# Fitting a helical minibinder to an IPT/TIG domain

A proline sits in a loop of the IPT/TIG domain-containing protein from *Enhygromyxa salina*, offering its rigid, nonpolar ring as a surface to pack against. Nearby strands carry an isoleucine and a leucine, with polar and acidic residues around them. This was the target site for a 76-residue minibinder.

Target sequence: MLLAVSSCGPPELEVVGGSVPRSGGVELKLLGDFGGHGAVIVLIDGVPAHGAVVESPHLLRVRVPPLPRAGTVDVELSFADGARMELNEALVVRAPDVDVSP

Starting binder: MLAEIVEGFRRRVRRVYSPEEVRRDVRTFAEDVRFAVREMRRQGLSDAEIRRILLNILRNFDGAFERARRRYEAAQ

The predicted pose of the binder on its target:
Amino acid sequence: MLLAVSSCGPPELEVVGGSVPRSGGVELKLLGDFGGHGAVIVLIDGVPAHGAVVESPHLLRVRVPPLPRAGTVDVELSFADGARMELNEALVVRAPDVDVSP
Amino acid sequence: MLAEIVEGFRRRVRRVYSPEEVRRDVRTFAEDVRFAVREMRRQGLSDAEIRRILLNILRNFDGAFERARRRYEAAQ
């Protein structure tokens, strides 16, 4: 890192927010450098996410699908230009089980 | 072309998920692919180029599918 100018550069690739329910149905936002790569398809824990859209060059919005397990899962992006991006164990999926703390 | 890409996805995920989950995931993937194809055609790409791009996208996900499969096998 050549210079730490925290507010000037594009955001690093990261998930916005905390956890999501295993049942899905919520929006997930990703920060990163998504502009200029063309169409995108997103997997969450190997499950295709619905309606992935590059909302701005640094913001990708996607709907979380019903997921097969709780825990910390990967998010994978694959773009038409051949770029791929992965967030390893970046999304916390909450079980919808009994007596789970917030 | 779409049928080929969607079938390729289906074969990859059927090893990992229940039949109900596979059907839902295949439908979602097919919708995502339809949208991507429409956008690539608007940009002037040929069907042959679009097919190659979609196959590459599917291949880029092979790692994710393999990791998911291993998790399921480890839990069995």
């Amino acid at each position: 890192m050549l210079l730490a100018v925290s507010s000037c550069g594009p955001p690093e690739l990261e998930v916005v927010g905390g956890s999501v329910p295993r049942s899905g149905g919520v929006e997930l936002k990703l920060l990163g450098d998504f502009g200029g790569h063309g169409a995108v398809i997103v997997l969450i824990d190997g499950v295709p996410a619905h309606g992935a859209v590059v909302e701005s060059p640094h913001l990708l919005r996607v709907r979380v699908p019903p997921l097969p397990r709780a825990g910390t899962v990967d998010v994978e992006l694959s773009f038409a230009d051949g770029a791929r991006m992965e967030l390893n164990e970046a999304l916390v999926v909450r079980a919808p089980d009994v007596d789970v703390s917030p | 072309m779409l049928a080929e890409i969607v079938e390729g996805f289906r074969r990859r995920v059927r090893r990992v998920y229940s039949p109900e989950e596979v059907r839902r995931d295949v439908r979602t993937f097919a919708e995502d692919v339809r949208f991507a194809v429409r956008e690539m055609r608007r940009q002037g790409l040929s069907d042959a180029e679009i097919r190659r791009i979609l196959l590459n996208i599917l291949r880029n996900f092979d790692g994710a599918f393999e990791r998911a499969r291993r998790r399921y096998e480890a839990a069995q």

In the starting model, the binder surrounded that proline, P48, with F9 from helix 1 and D25, T28 and F29 from helix 2. Helix 3 lay across the target's strands, covering I41, L43, E76 and S78.

At each step, a script edited the baseline, meaning the best design so far. All structures and changes in binding described here came from computation, and none was measured.

## The strand face and the proline loop

The first step combined F61E and Y72L in helix 3. The binder's F61 had rested on target residues I41, L43, E76 and S78, while Y72 had no lasting contact with the target. The pair was predicted to impair binding severely, and the variant could not be placed on the target with confidence. Putting a carboxylate where an aromatic ring had covered nonpolar side chains was the likely cause, although Y72L may have contributed.

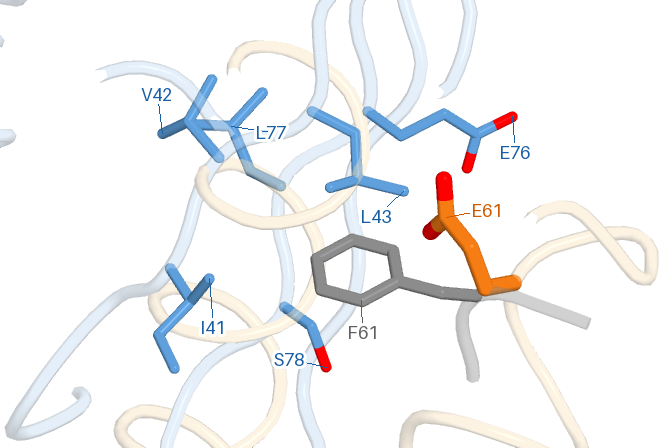
F61E laid onto the earlier pose near target I41, L43, E76 and S78, with the old side chain gray, the new one orange and target residues blue. Here and below, any dashes link polar atoms that lie close in one sampled model; only those that persist from model to model count as bonds in the text.

Working again from the starting design, the next step paired D25V with Y72V. Of the two original residues, only D25 touched the target, at P48. These edits were also predicted to impair binding greatly. V25 reached the target's V47 as well as P48, and V72 stayed clear of the interface, so the contacts did not explain the loss. One possibility is that valine, which branches close to the backbone, suited the helices poorly.

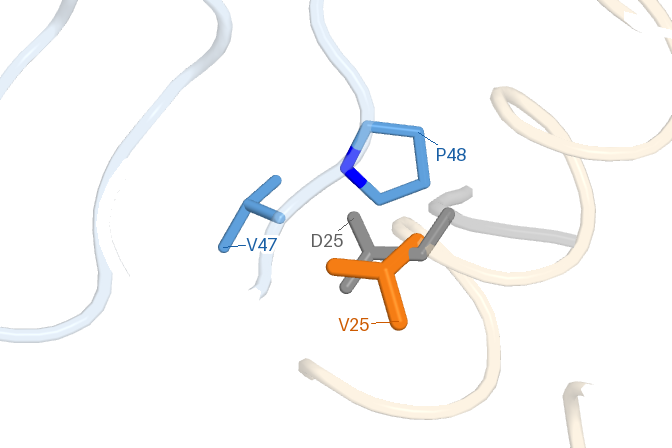
D25V beside the target's V47 and P48.

I57M and F61A then changed neighboring turns of helix 3. The binder's I57 had lain against target I41, S78 and F79, adjoining the patch under F61. The prediction was a large impairment of binding, with no reliable arrangement of the complex. Alanine probably left much of that patch uncovered, but its effect could not be separated from that of the more flexible methionine.

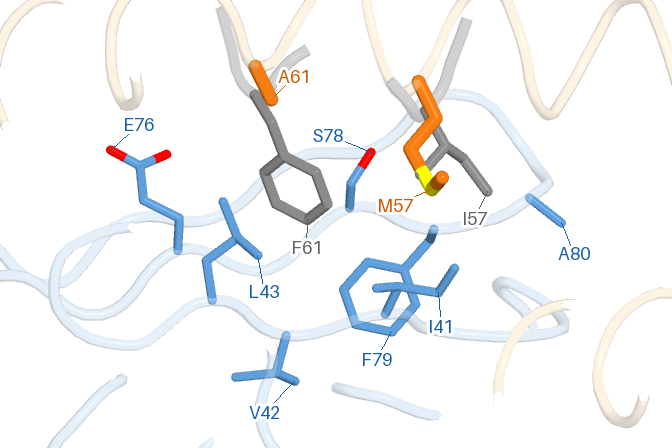
F61A and I57M laid onto the earlier pose, with target residues including I41, L43, S78 and F79.

## The edges of the site

The following step introduced E39Q in helix 2 and N56R in helix 3. E39 had no steady partner on the target, and N56 only grazed its G82. Together the edits were predicted to improve binding, and both entered the baseline. Q39 settled against the target's A39, while R56 donated a hydrogen bond to the backbone of A80. Arginine's reach may have helped, as may a more positive charge near an acidic surface, but neither edit was tested alone.

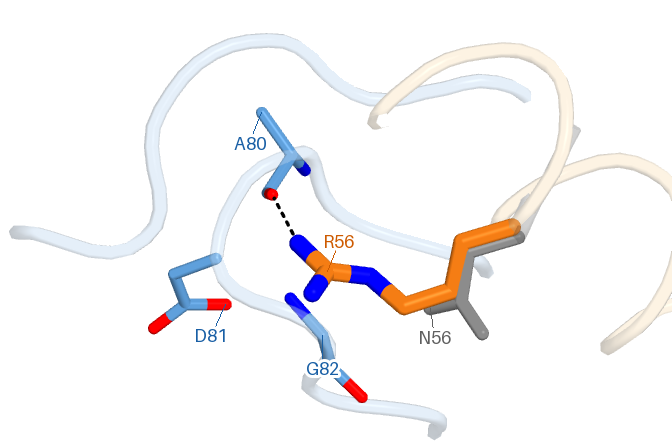
N56R next to target residues A80, D81 and G82.

The same positions changed again with Q39E and R56K, replacing the glutamine that touched target A39 and the arginine that bonded to A80. This was predicted to impair binding sharply, and no dependable pose emerged, so Q39 and R56 stayed. Lysine kept the positive charge but is shorter than arginine and has fewer ways to donate hydrogen bonds. Since the starting design had docked with E39, the lysine or the combination seemed a likelier cause than glutamate alone.

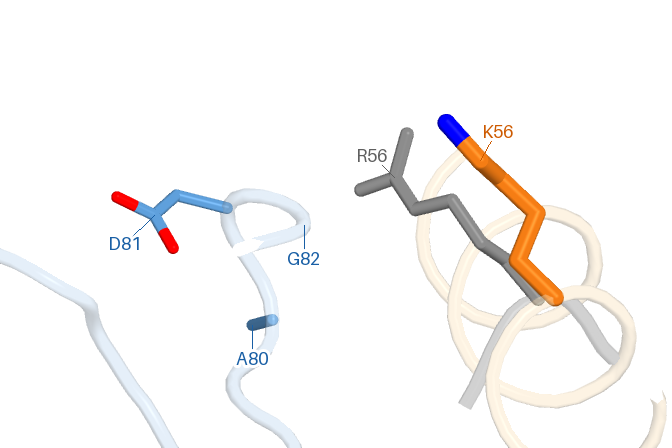
R56K laid onto the earlier pose beside target A80, D81 and G82.

Y72R was a single edit near the end of helix 3, where the tyrosine had made no consistent target contact. Predicted binding was essentially unchanged, and the baseline kept Y72. The arginine merely brushed the target's P68, which suggested that this position lay too far out for the added charge to matter.

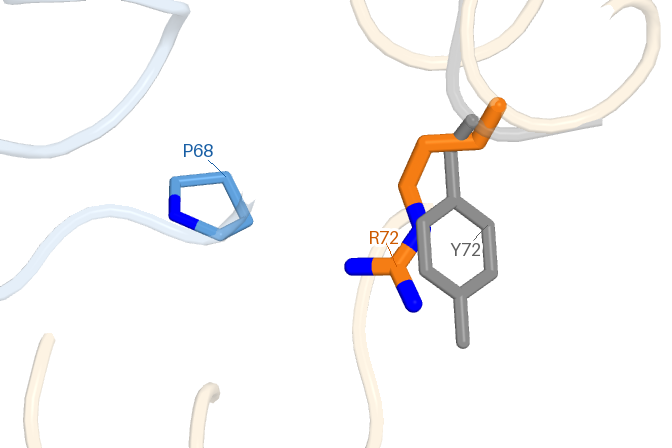
Y72R near the target's P68.

## Along the loop from D45 to G51

Next came D32V and A64N. In the baseline, D32 on helix 2 hydrogen-bonded to the backbone of target G51, and A64 on helix 3 lightly touched L43 and E76. The step was predicted to impair binding and was dropped. V32 packed against the target's I41, N64 formed a hydrogen bond with E76, and some packing appeared elsewhere. However, the binder's F29 lost I41, and its R67 lost a salt bridge to E76. The new contacts may have been worth less than those they displaced, including the backbone hydrogen bond that valine's side chain could not make.

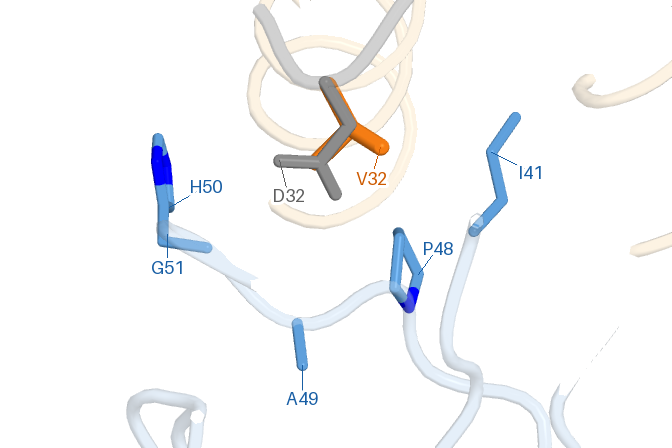
D32V with target I41 and the stretch from P48 to G51.

Another step combined Y17F, in the binder's loop, with D32N. Y17 had hydrogen-bonded to the backbone of target D45 and leaned on V47 and P68, while D32 held its bond to G51. Binding was predicted to improve, and both edits were carried forward. F17, lacking the hydroxyl, lay against G46 and V47. N32 touched I41 and bonded to the backbone of A49. A neutral amide plausibly suited this spot because it could still form hydrogen bonds without holding a charge beside isoleucine, though the gain could have come from either edit.

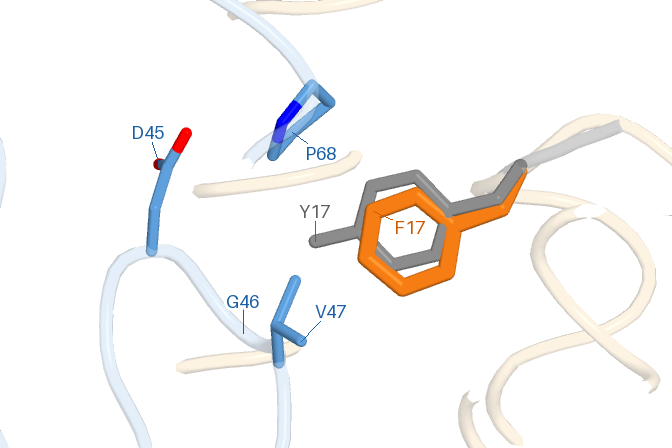
Y17F among target residues D45, G46, V47 and P68.

On this new baseline, F9Y added a hydroxyl to a ring that rested on target P48, and A36L enlarged a helix 2 residue that had scarcely reached target A39. The combination was predicted to impair binding heavily. Y9 kept P48 and gained a hydrogen bond to the backbone of G46, while L36 contacted A39 and I41. The binder's Q39 lost its contact with A39. Crowding by leucine or the cost of burying a hydroxyl might have been responsible, but the mostly added contacts gave no clear explanation.

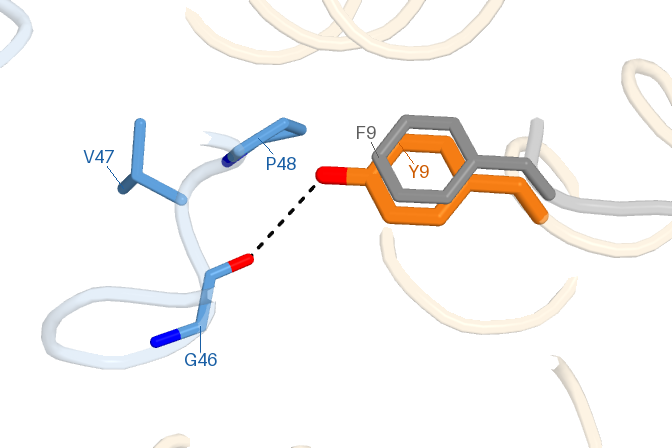
F9Y alongside the target's G46, V47 and P48.

## The patch around I41 and nearby H50

F9Y was then paired with F61L. The baseline's F9 sat on target P48, and its F61 spanned I41, L43, E76, L77 and S78. These edits were predicted to impair binding by a wide margin, leaving the binder's placement uncertain. Leucine is hydrophobic but may not have covered the strands as a broad, flat ring did. Because F9Y had also been part of the previous loss, the blame could not be assigned to leucine alone.

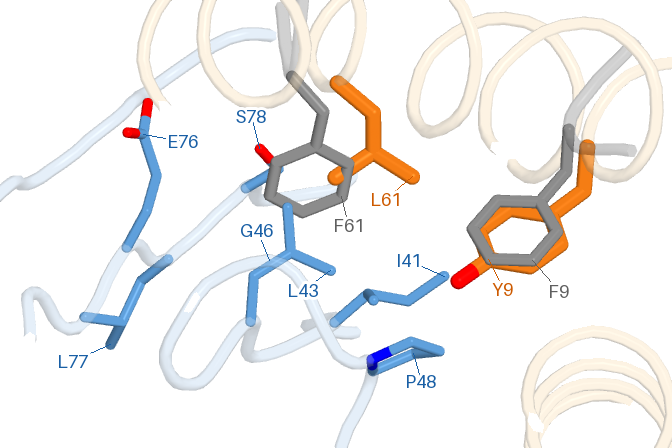
F61L and F9Y with target residues including I41, L43, P48 and S78.

F61Y stood alone in the next step, adding only a hydroxyl to the ring that covered the target's I41, L43 and E76 through S78. It was predicted to impair binding severely, and the model found no convincing pose. Here the effect belonged to position 61 itself. An aromatic ring was apparently not enough, perhaps because the site had neither room nor a hydrogen-bonding partner for a polar tip.

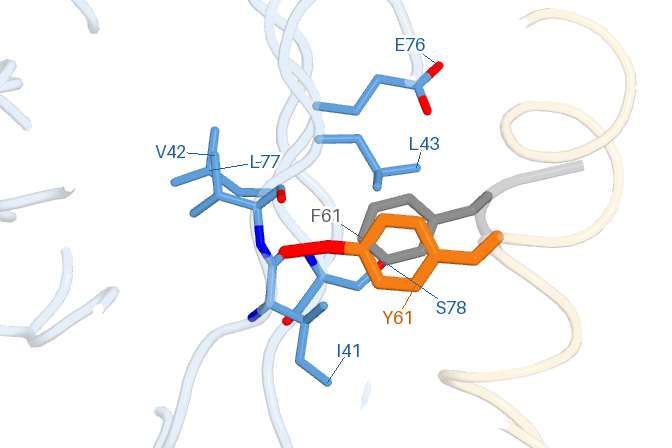
F61Y with the target's I41 to L43 and E76 to S78.

On helix 2, E31D shortened an acidic side chain that had only skimmed the target's H50. The edit was predicted to leave binding about where it was, and E31 was retained. D31 had no steady target contact, and farther away the salt bridge between binder R71 and target D74 disappeared. Both interactions probably contributed little, as is common for contacts exposed to water.

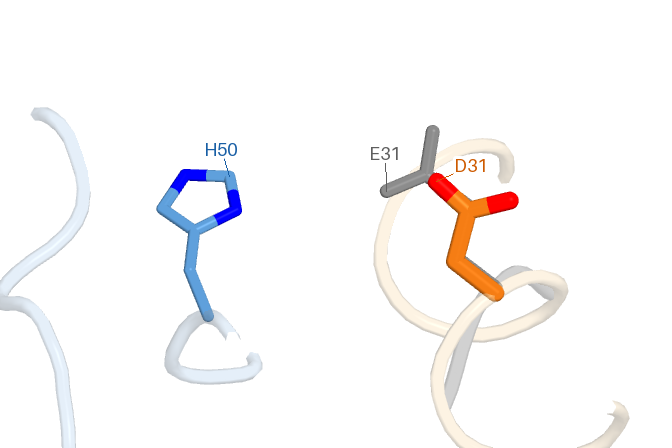
E31D near the target's H50.

N32D and I57R followed. N32 had touched target I41 and bonded to the backbone of A49, while I57 had packed against I41, S78 and F79. A large impairment of binding was predicted, with no trustworthy pose from which to read new contacts. Both edits put charges beside the nonpolar I41. Earlier baselines had accommodated D32, so the long, charged arginine was the stronger suspect.

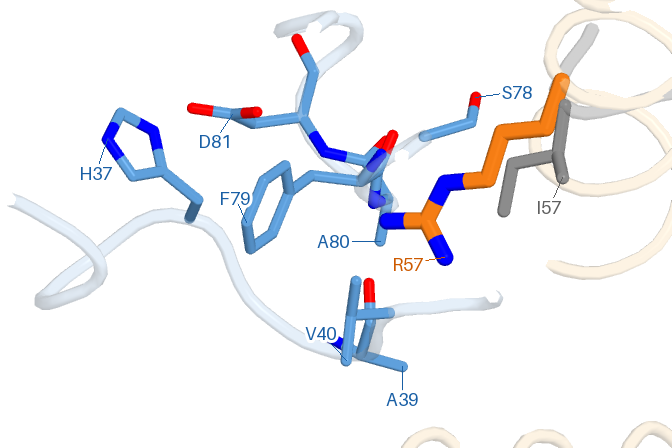
I57R laid onto the earlier pose near target residues including A39, S78, F79 and A80.

The next pair was F61T and R71E. F61 covered the strand patch, and R71 formed a salt bridge with target D74 while lying against the like-charged R69. This step was predicted to impair binding greatly, and the complex had no well-defined arrangement. Reversing the charge could have eased repulsion from R69 while creating it with D74. The small, polar threonine was probably a poor substitute for the ring, in line with the other edits at position 61.

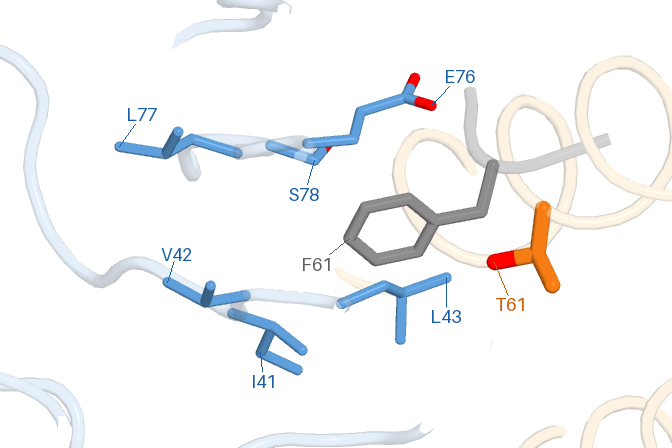
F61T laid onto the earlier pose over target residues including I41, L43, E76 and S78.

## Around P48 and across to the strands

D25N exchanged a carboxylate for an amide of nearly the same size, at a helix 2 position that touched the target's P48. This edit was predicted to improve binding, and it joined the baseline. N25 kept the contact with P48, and the only addition was elsewhere, between binder A64 and target E76. With the local contact unchanged, a reasonable inference was that a neutral, polar group cost less than a charged one to shield from water against the proline ring.

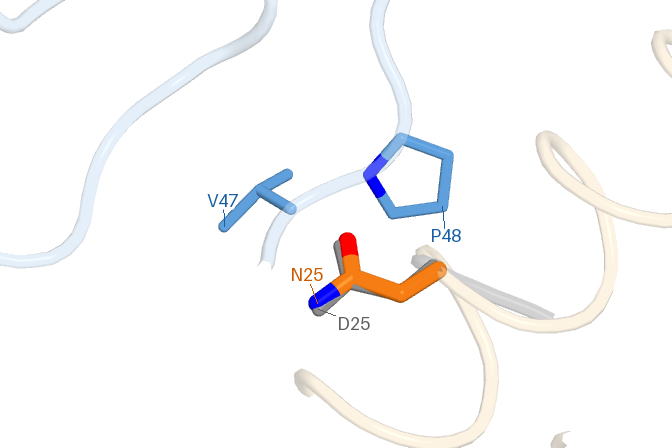
D25N next to target V47 and P48.

T28S and I57V each trimmed a carbon from the binder. T28 had packed against target P48, and I57 against I41 and F79. Together they were predicted to impair binding substantially, and neither was kept. S28 formed a hydrogen bond with H50 but no longer touched P48, while V57 contacted I41 and S78 and lost F79. The new hydrogen bond apparently did not make up for thinner nonpolar packing, though the share of each edit remained unknown.

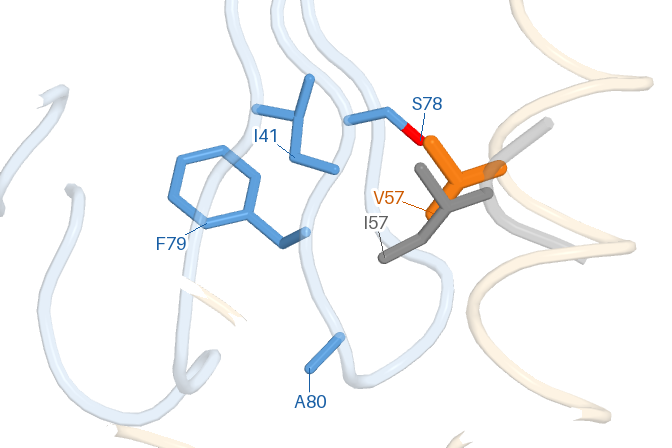
I57V with the target's I41, S78, F79 and A80.

N25K and F61A replaced the amide lying on target P48 and the ring spanning I41, L43 and E76 through S78. The edits were predicted to impair binding drastically, and the binder could not be positioned reliably. Lysine brought a charge back beside the proline, but losing the ring may have been sufficient, since every variant without F61 had fared similarly.

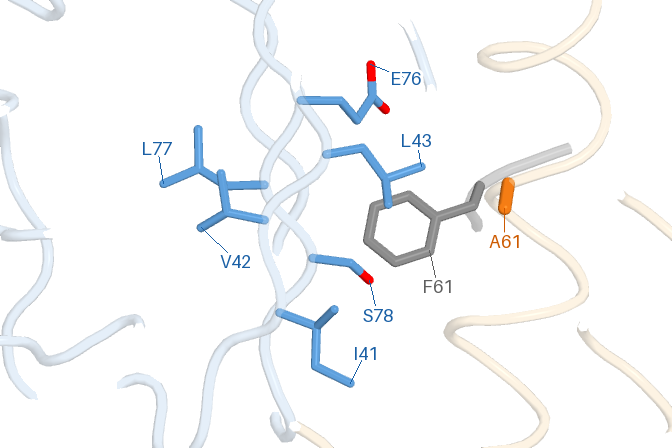
F61A laid onto the earlier pose by target residues including I41, L43, E76 and S78.

## The whole interface

The best design was the baseline reached with D25N. It carried Y17F, D25N, D32N, E39Q and N56R, which together were predicted to improve binding greatly over the start, and its interface was modelled with confidence.

Final binder: MLAEIVEGFRRRVRRVFSPEEVRRNVRTFAENVRFAVRQMRRQGLSDAEIRRILLRILRNFDGAFERARRRYEAAQ

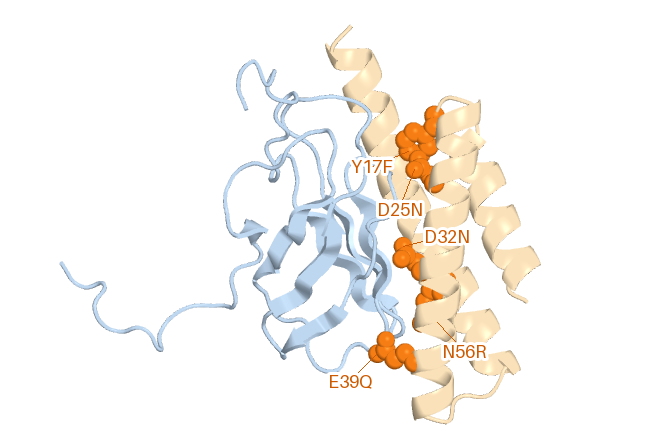
The final complex, with the target pale blue, the binder pale orange and side chains that differ from the start shown as orange spheres.

On the target's strands, the predictions favored closely fitted nonpolar side chains: phenylalanine at binder position 61 over I41 and L43, and isoleucine at 57 against I41 and F79, flanked by the binder's F29 and F65. The case was clearest for F61, where even tyrosine was heavily penalized. Support for I57 came only from paired edits.

Along the target's proline loop, they favored phenylalanine at binder positions 9 and 17, threonine at 28, and neutral amides in place of aspartates at 25 and 32. Of these, only N25 was isolated by a single edit. At the edge, Q39 and R56 were favored as a pair, although the R56 hydrogen bond did not persist in the final model. Positions 31 and 72 each tolerated a substitution without gain.

The predictions argued against shrinking the side chains that covered the target's I41, L43 and P48, placing charges against those residues, or accepting poorer packing in return for an extra hydrogen bond. They favored a binder that kept this nonpolar surface covered and met the neighboring loop with uncharged side chains.